# A helical minibinder against restriction endonuclease subunit S

## The covered surface

The binder covers a largely hydrophobic surface on restriction endonuclease subunit S from Thiolapillus sp., where helices meet a loop and nearby strands, with charged side chains around the edges. All structures and outcomes here are computed predictions, and none comes from an experiment.

Target sequence: RMSGKEAKAVVPKLRFPEFREAGAWEEKEVGEIFKVTRGEVLSMRLVSDMPSETTPYPVYSSQTKNNGLSGYYSDFLYENAITWTTDGANAGDVNYRPGKFYCTNVCGVLINNDGYANVFIAELLNTITRKHVSYIGNPKLMNGVMAKIKIILPPLPEQQKIAHCLSSLDEVIGLQAKKVQALKQHK

Starting binder: DEDESDEEKRKRALKDFREAFKNPDGLEDARESLKEVLNNADFSPDVLDLFVEFAIVAEEELKKIKKKS

Folding the sequences together gives this model.
Amino acid sequence: RMSGKEAKAVVPKLRFPEFREAGAWEEKEVGEIFKVTRGEVLSMRLVSDMPSETTPYPVYSSQTKNNGLSGYYSDFLYENAITWTTDGANAGDVNYRPGKFYCTNVCGVLINNDGYANVFIAELLNTITRKHVSYIGNPKLMNGVMAKIKIILPPLPEQQKIAHCLSSLDEVIGLQAKKVQALKQHK
Amino acid sequence: DEDESDEEKRKRALKDFREAFKNPDGLEDARESLKEVLNNADFSPDVLDLFVEFAIVAEEELKKIKKKS
Repeated sequence: RMSGKEAKAVVPKLRFPEFREAGAWEEKEVGEIFKVTRGEVLSMRLVSDMPSETTPYPVYSSQTKNNGLSGYYSDFLYENAITWTTDGANAGDVNYRPGKFYCTNVCGVLINNDGYANVFIAELLNTITRKHVSYIGNPKLMNGVMAKIKIILPPLPEQQKIAHCLSSLDEVIGLQAKKVQALKQHK
Repeated sequence: DEDESDEEKRKRALKDFREAFKNPDGLEDARESLKEVLNNADFSPDVLDLFVEFAIVAEEELKKIKKKS
């Protein structure tokens, strides 16, 4: 066993019954799991405030409002990926972005098409990333630093179960928010 | 309050999360409260346990909502 790298394994105290015998959660680096990349510059003229048939794809950027949602656009860069804010007051903020989306060049992007890009991993990263932000000058969490962050995570099927529960919750929240907003419009 | 142990904070957070499913406006607040609790904790095995417990609670409560539809 190599002595130059500490492997960490954690057995959770509570698990879904189907994962009682799945073994320990194991430590991995973000860069071992994900392709680490970034968004692209986008002209504000091309971004609509509301989705439509011609602009169906959300655009994400660095603001905290609406989890970084800036509007809608006619094309997309990524699908089912994790973004984080690389620069500014919100550096280190991590979000899972389901479906096809565009994001601007102040977003880093974590890509994995085998299921590791999910809401659970995004939330887990949020418990970690802020201590890795550099506060020399403008706050930053650069791609190279993100890639070396270590996370402790279960086997993929257990991740998918946890992520499905959280994603289902987010879907219900979205539907209820629309219902509440519609009721408020009748005032 | 500030004298509350980590275990007491965990229990209160889970209680508040479960109760939020009973309030039509409360689910979004519960989701943000979950994020705040997790983001304010130092990363540790206890945080991983909390993720699992929140996921279990979410499944239980979401099944109740789907059963009513």

The binder's helix 3 runs from target V10 and W25, past the loop holding L14 and F16, to the helical face bearing I162, L169 and V172. Its helix 2 meets target I128 and I173, and binder R31 forms salt bridges with target E123 and D170. Each candidate edits the incumbent, the best binder so far, and is compared with it.

## Along helix 3

With L62->Y, computed binding goes down, and leucine stays. Binder L62 rests against target S168, L169 and V172, whereas tyrosine finds no lasting contact. The ring probably fits poorly on this stretch of helix.

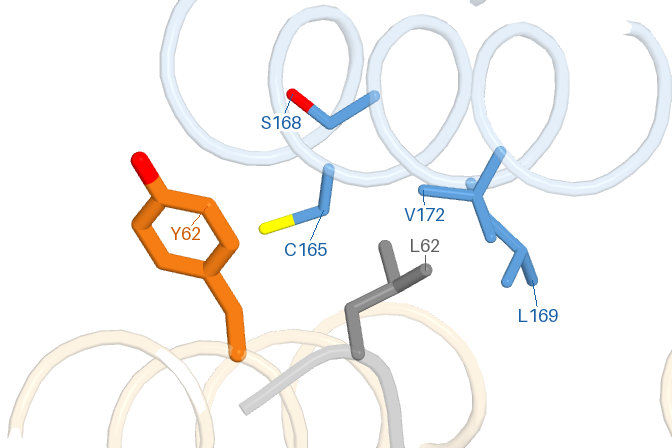
L62->Y, with the old side chain gray, the new one orange, and target C165, S168, L169 and V172 blue. In every panel, a dashed line is a polar contact in that particular model; the text counts only contacts that most of the models share.

A55->L improves the modelled interface and gives a new incumbent. Alanine reaches target F16 and I162, and leucine extends to C165 and L166 as well, apparently filling spare hydrophobic space. Elsewhere, binder L38 gains target F120, E123 and L124, while binder F17 and F21 leave target L169.

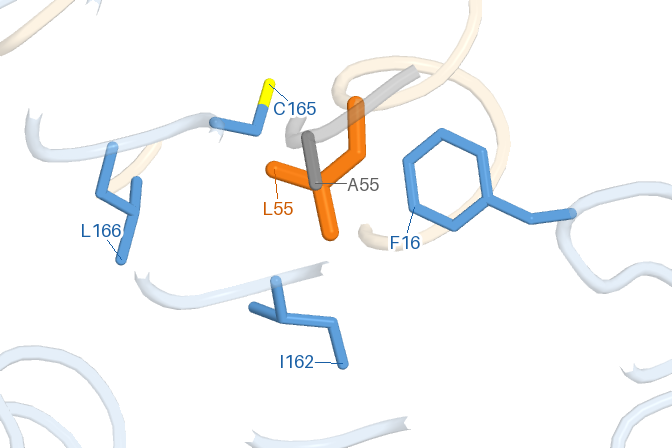
A55->L among target F16, I162, C165 and L166.

P45->E ranks about the same and is not kept. Both side chains lie against target V10, so this contact does not seem to need proline.

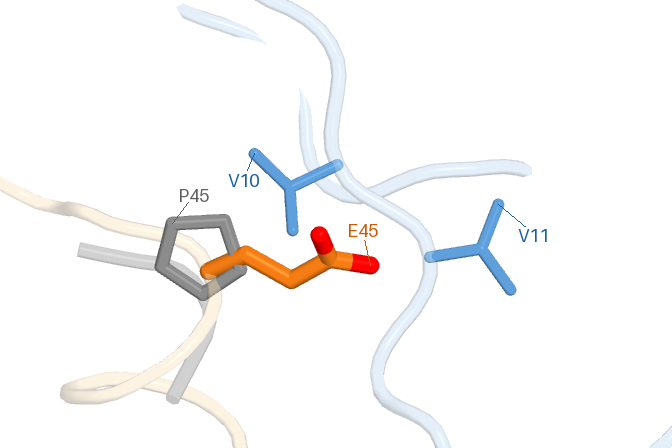
P45->E beside target V10 and V11.

The V52->L candidate is expected to be a stronger binder and becomes the incumbent. Valine touches target L14 and R15; leucine retains them and adds P12, W25 and I162. Its extra reach plausibly lets it span the gap between the target's loop, strand and helix.

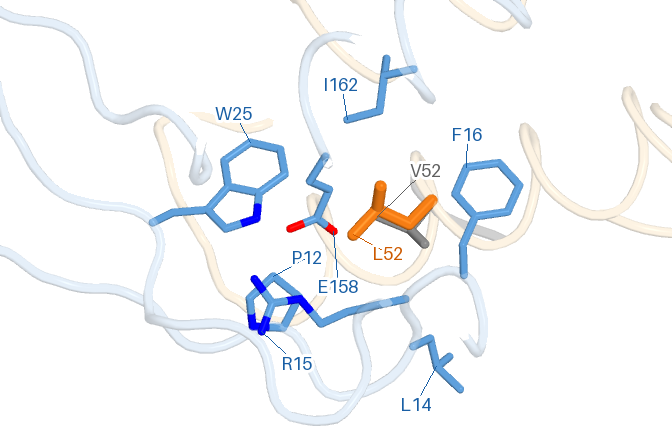
V52->L with target P12, L14, R15, W25 and I162.

F51->Y leaves computed binding essentially unchanged, so phenylalanine remains. Either ring meets target F120, and tyrosine gives up target I162 at no evident cost.

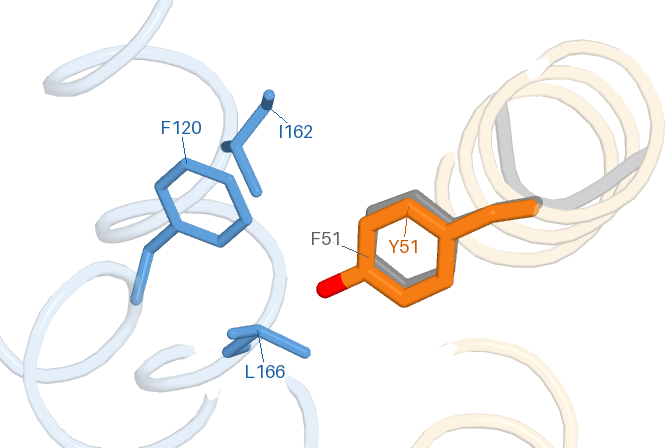
F51->Y near target F120, I162 and L166.

P45->E, tried again on the present incumbent, still ranks about level and is set aside. Contact with target V10 persists, although binder L38 loses target E123 and L124, and binder N39 loses target T127.

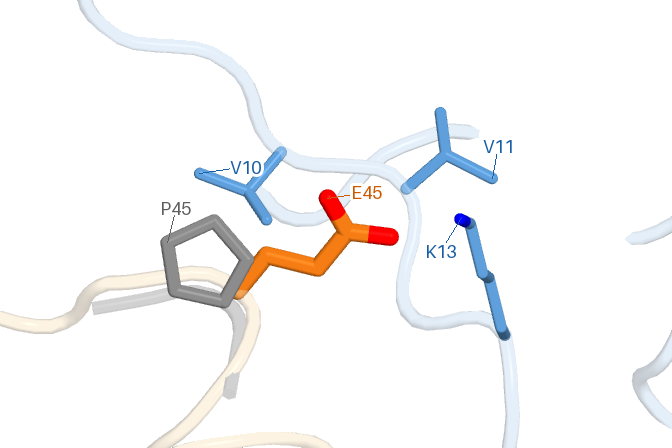
P45->E with target V10, V11 and K13.

## The ends of helix 2

After D42->V the modelled interface is neither better nor worse, and the incumbent stands. Aspartate has no stable partner, while valine reaches target I128. That gain may be cancelled as binder F43 leaves target I128 and I152, and binder P45 leaves target V10.

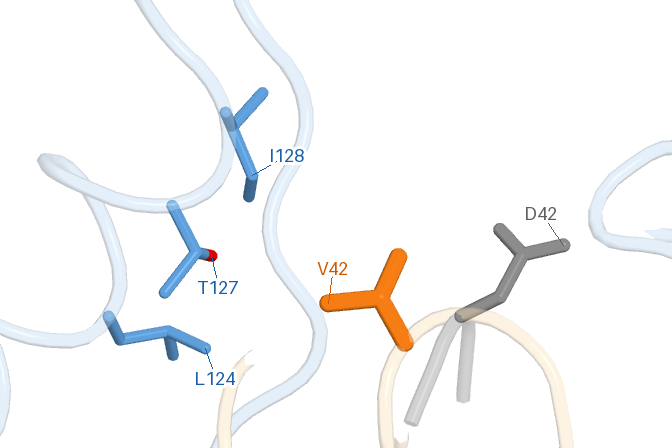
D42->V near target L124, T127 and I128.

E28->Q makes no appreciable difference to the ranking and is dropped. Glutamate lies against target I173 and glutamine only grazes it, suggesting that this contact contributes little.

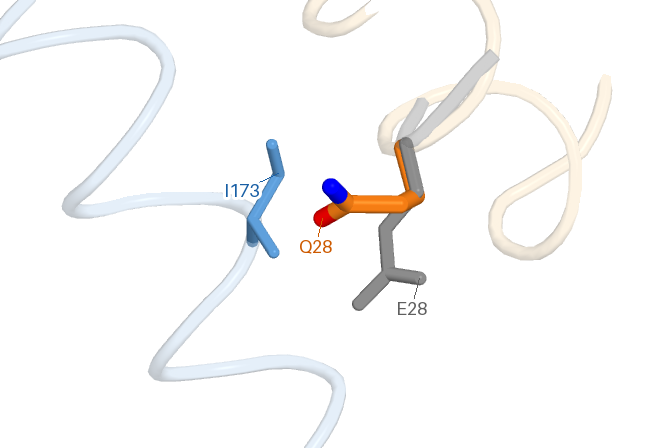
E28->Q beside target I173.

P24->Q + D25->L + I65->F ranks worse and is discarded. Binder Q24 adds a hydrogen bond to its packing against target Q176, position 25 stays clear of the target, and F65 in helix 3 settles onto target V172, which isoleucine only brushes. However, binder L27 and E28 both lose target I173. That loss may outweigh the gains, but no single edit can be blamed.

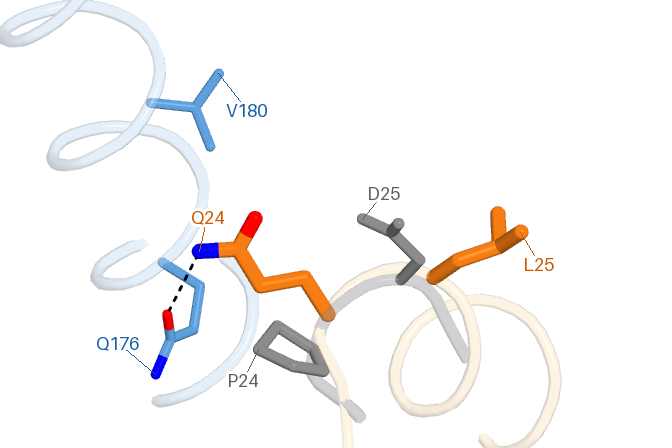
P24->Q + D25->L with target Q176 and V180.

## The centre and its borders

For R10->M + L52->E + E59->Q, computed binding goes down sharply, and the incumbent is retained. Binder E52 hydrogen-bonds to target W25, but loses leucine's contact with target I162 and sits near the like charge of target E158. Binder Q59 keeps target F16 but lacks the salt bridge to target K161, and M10 in helix 1 loses a faint touch on target L14. A charge in hydrophobic surroundings and a missing ion pair are both likely costs, though their shares cannot be separated.

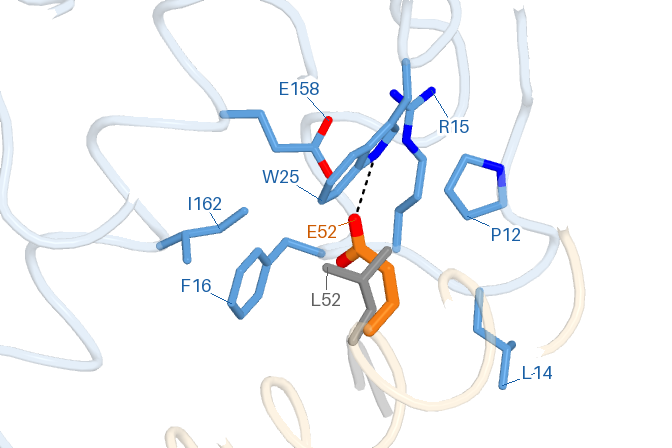
L52->E among target P12, L14, R15, W25, E158 and I162.

R10->Q + D25->Y + L38->Y is expected to be a weaker binder and is not carried forward. Neither Q10 nor Y25 of the binder holds a target contact. Binder L38 in helix 2 covers target F120, E123, L124 and T127; tyrosine hydrogen-bonds to E123 but abandons F120 and L124. Trading hydrophobic packing for a polar bond may be unfavourable, though the other edits and shifts in neighbouring contacts leave the cause open.

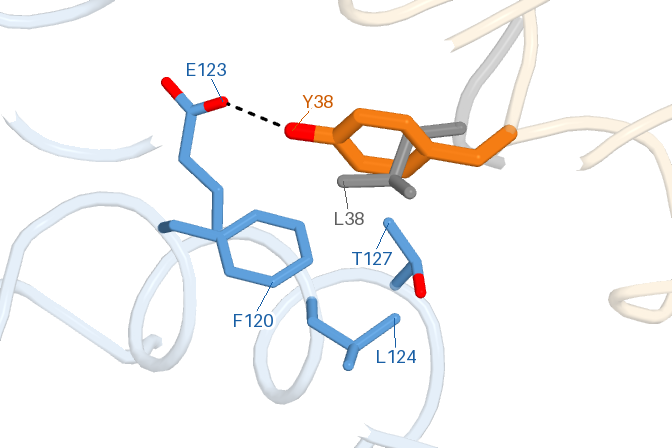
L38->Y against target F120, E123, L124 and T127.

D49->W ranks roughly level with the incumbent, which stays. In helix 3, aspartate lies along target P12, K13 and L14 and hydrogen-bonds to the backbone of K13 and L14. Tryptophan keeps only the packing with P12 and K13, so those bonds appear replaceable, perhaps because aspartate must shed water to make them.

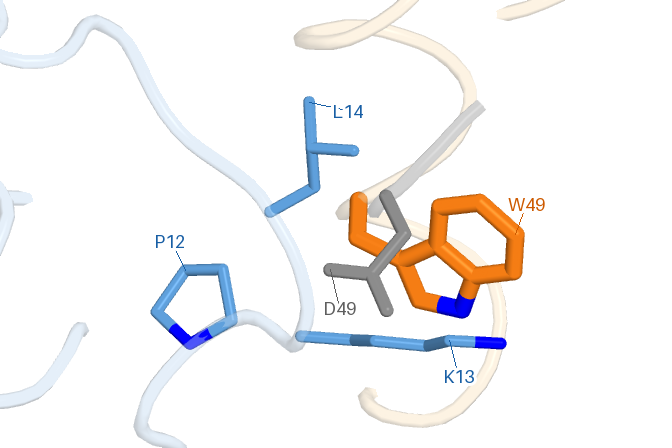
D49->W at target P12, K13 and L14.

With L34->Q + F43->Q + P45->A, the modelled interface deteriorates greatly, and the edits are rejected. Binder F43 nestles among target L124, I128, I151 and I152, none of which glutamine holds. Binder Q34 loses a light touch on target L166 and L169, and A45 leaves target V10 and merely skims I152. Binder L38 also loses part of its packing, while new contacts form elsewhere. Removing hydrophobic side chains probably changes how the binder sits, but no edit is tested alone.

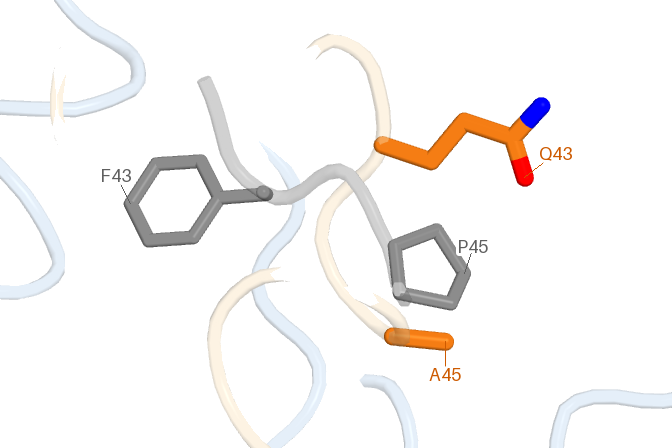
F43->Q + P45->A, with the old binder laid onto the new pose and no target residue near enough to draw.

With N39->K + D42->V + D49->V, computed binding goes up, and all these edits enter the incumbent. Binder K39 touches target T127 as asparagine does, and V42 gains target I128 while binder F43 loses target I128 and I152. Binder V49 forgoes the backbone hydrogen bonds but, unlike tryptophan, keeps target L14 alongside P12 and K13. Since D42->V alone is neutral, the gain presumably involves the other edits or their combination.

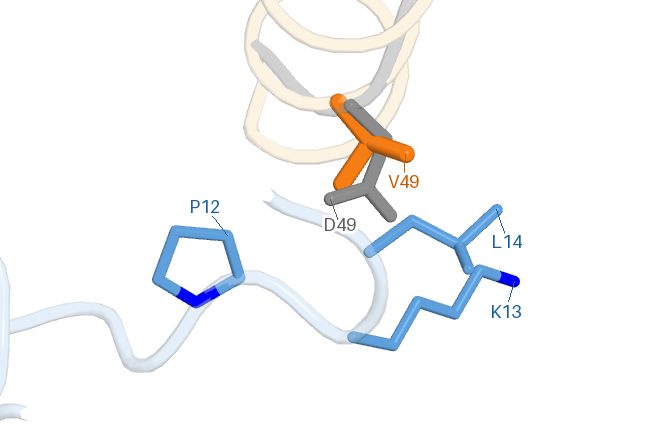
D49->V at target P12, K13 and L14.

## Around target L169 and I173

L62->K ranks far worse, so leucine is kept. Lysine preserves the packing with target S168, L169 and V172 and adds hydrogen bonds to S168 and the backbone of C165. Meanwhile, binder L55 loses target C165, and binder E59 loses its salt bridge to target K161. Taken with the tyrosine result, this suggests a site suited to a moderately sized nonpolar side chain.

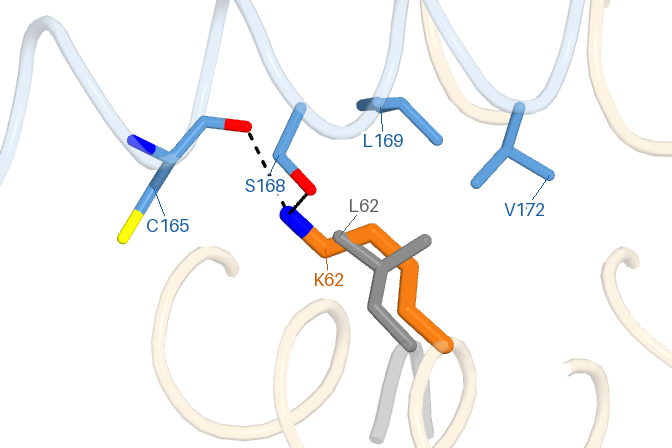
L62->K with target C165, S168, L169 and V172.

Computed binding holds about steady under D1->S + E28->K + P45->E, which is not adopted. Binder position 1 remains away from the target, K28 keeps target I173, and E45 firms up a marginal contact with target V10. Binder K35 also regains target E123, without evident benefit.

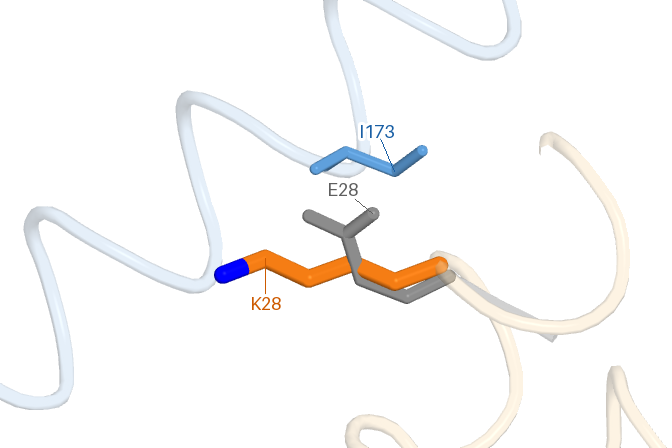
E28->K beside target I173.

D6->K + E28->K + V57->I is expected to bind about as well as the incumbent and does not replace it. Binder positions 6 and 57 have no lasting target contact before or after, and K28 again meets target I173. With glutamate, glutamine and lysine all tolerated, charge at position 28 seems unimportant.

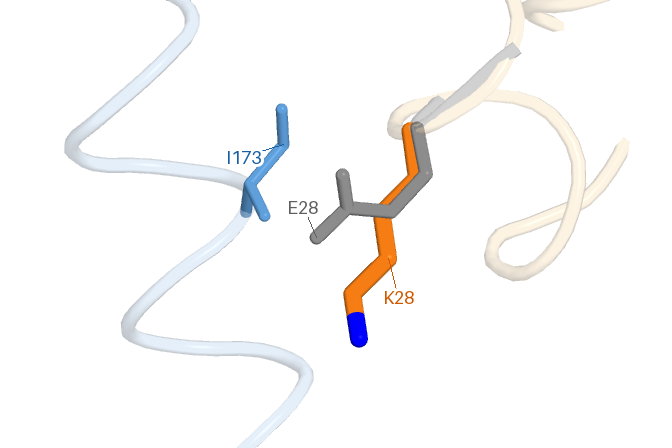
E28->K and target I173 in this candidate.

## The whole interface

The best design carries N39->K + D42->V + D49->V + V52->L + A55->L. It ranks far better than the starting binder, and its interface is predicted with confidence.

Final binder: DEDESDEEKRKRALKDFREAFKNPDGLEDARESLKEVLKNAVFSPDVLVLFLEFLIVAEEELKKIKKKS

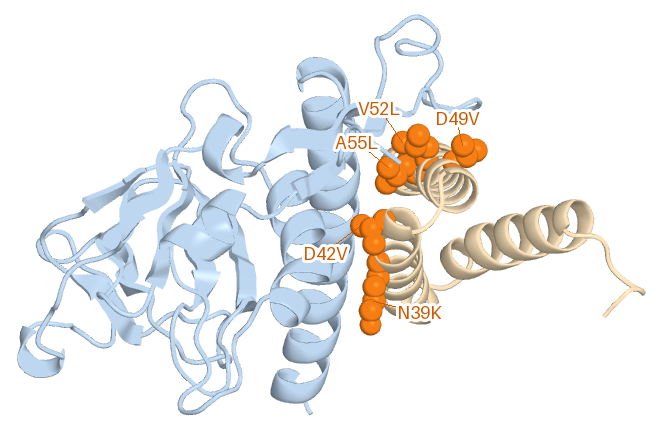
The final complex, with the target pale blue, the binder pale orange and the side chains that differ from the start as orange spheres.

## What this target wants from a binder

The predictions favor a row of aliphatic side chains along helix 3. The clearest evidence, from single edits, supports leucine at binder position 52 against target P12 and W25, at 55 against target F16, I162, C165 and L166, and at 62 against target L169 and V172. Binder position 51 accepts phenylalanine or tyrosine against target F120.

Combined edits give less direct support to binder L38 over target F120 and L124, to binder E59 paired with target K161, and to binder K39, V42 and V49 as a set. Binder R31 retains its salt bridges to target E123 and D170, though no edit tests them. Binder position 28 tolerates either charge, and position 45 accepts glutamate.

The predictions disfavor tyrosine or lysine at binder position 62. With the caution due to combined edits, they also argue against an acid at 52 near target E158, tyrosine at 38, and glutamine in place of binder L34 and F43. On this surface, well-fitted hydrophobic packing is a better guide to predicted binding than added hydrogen bonds.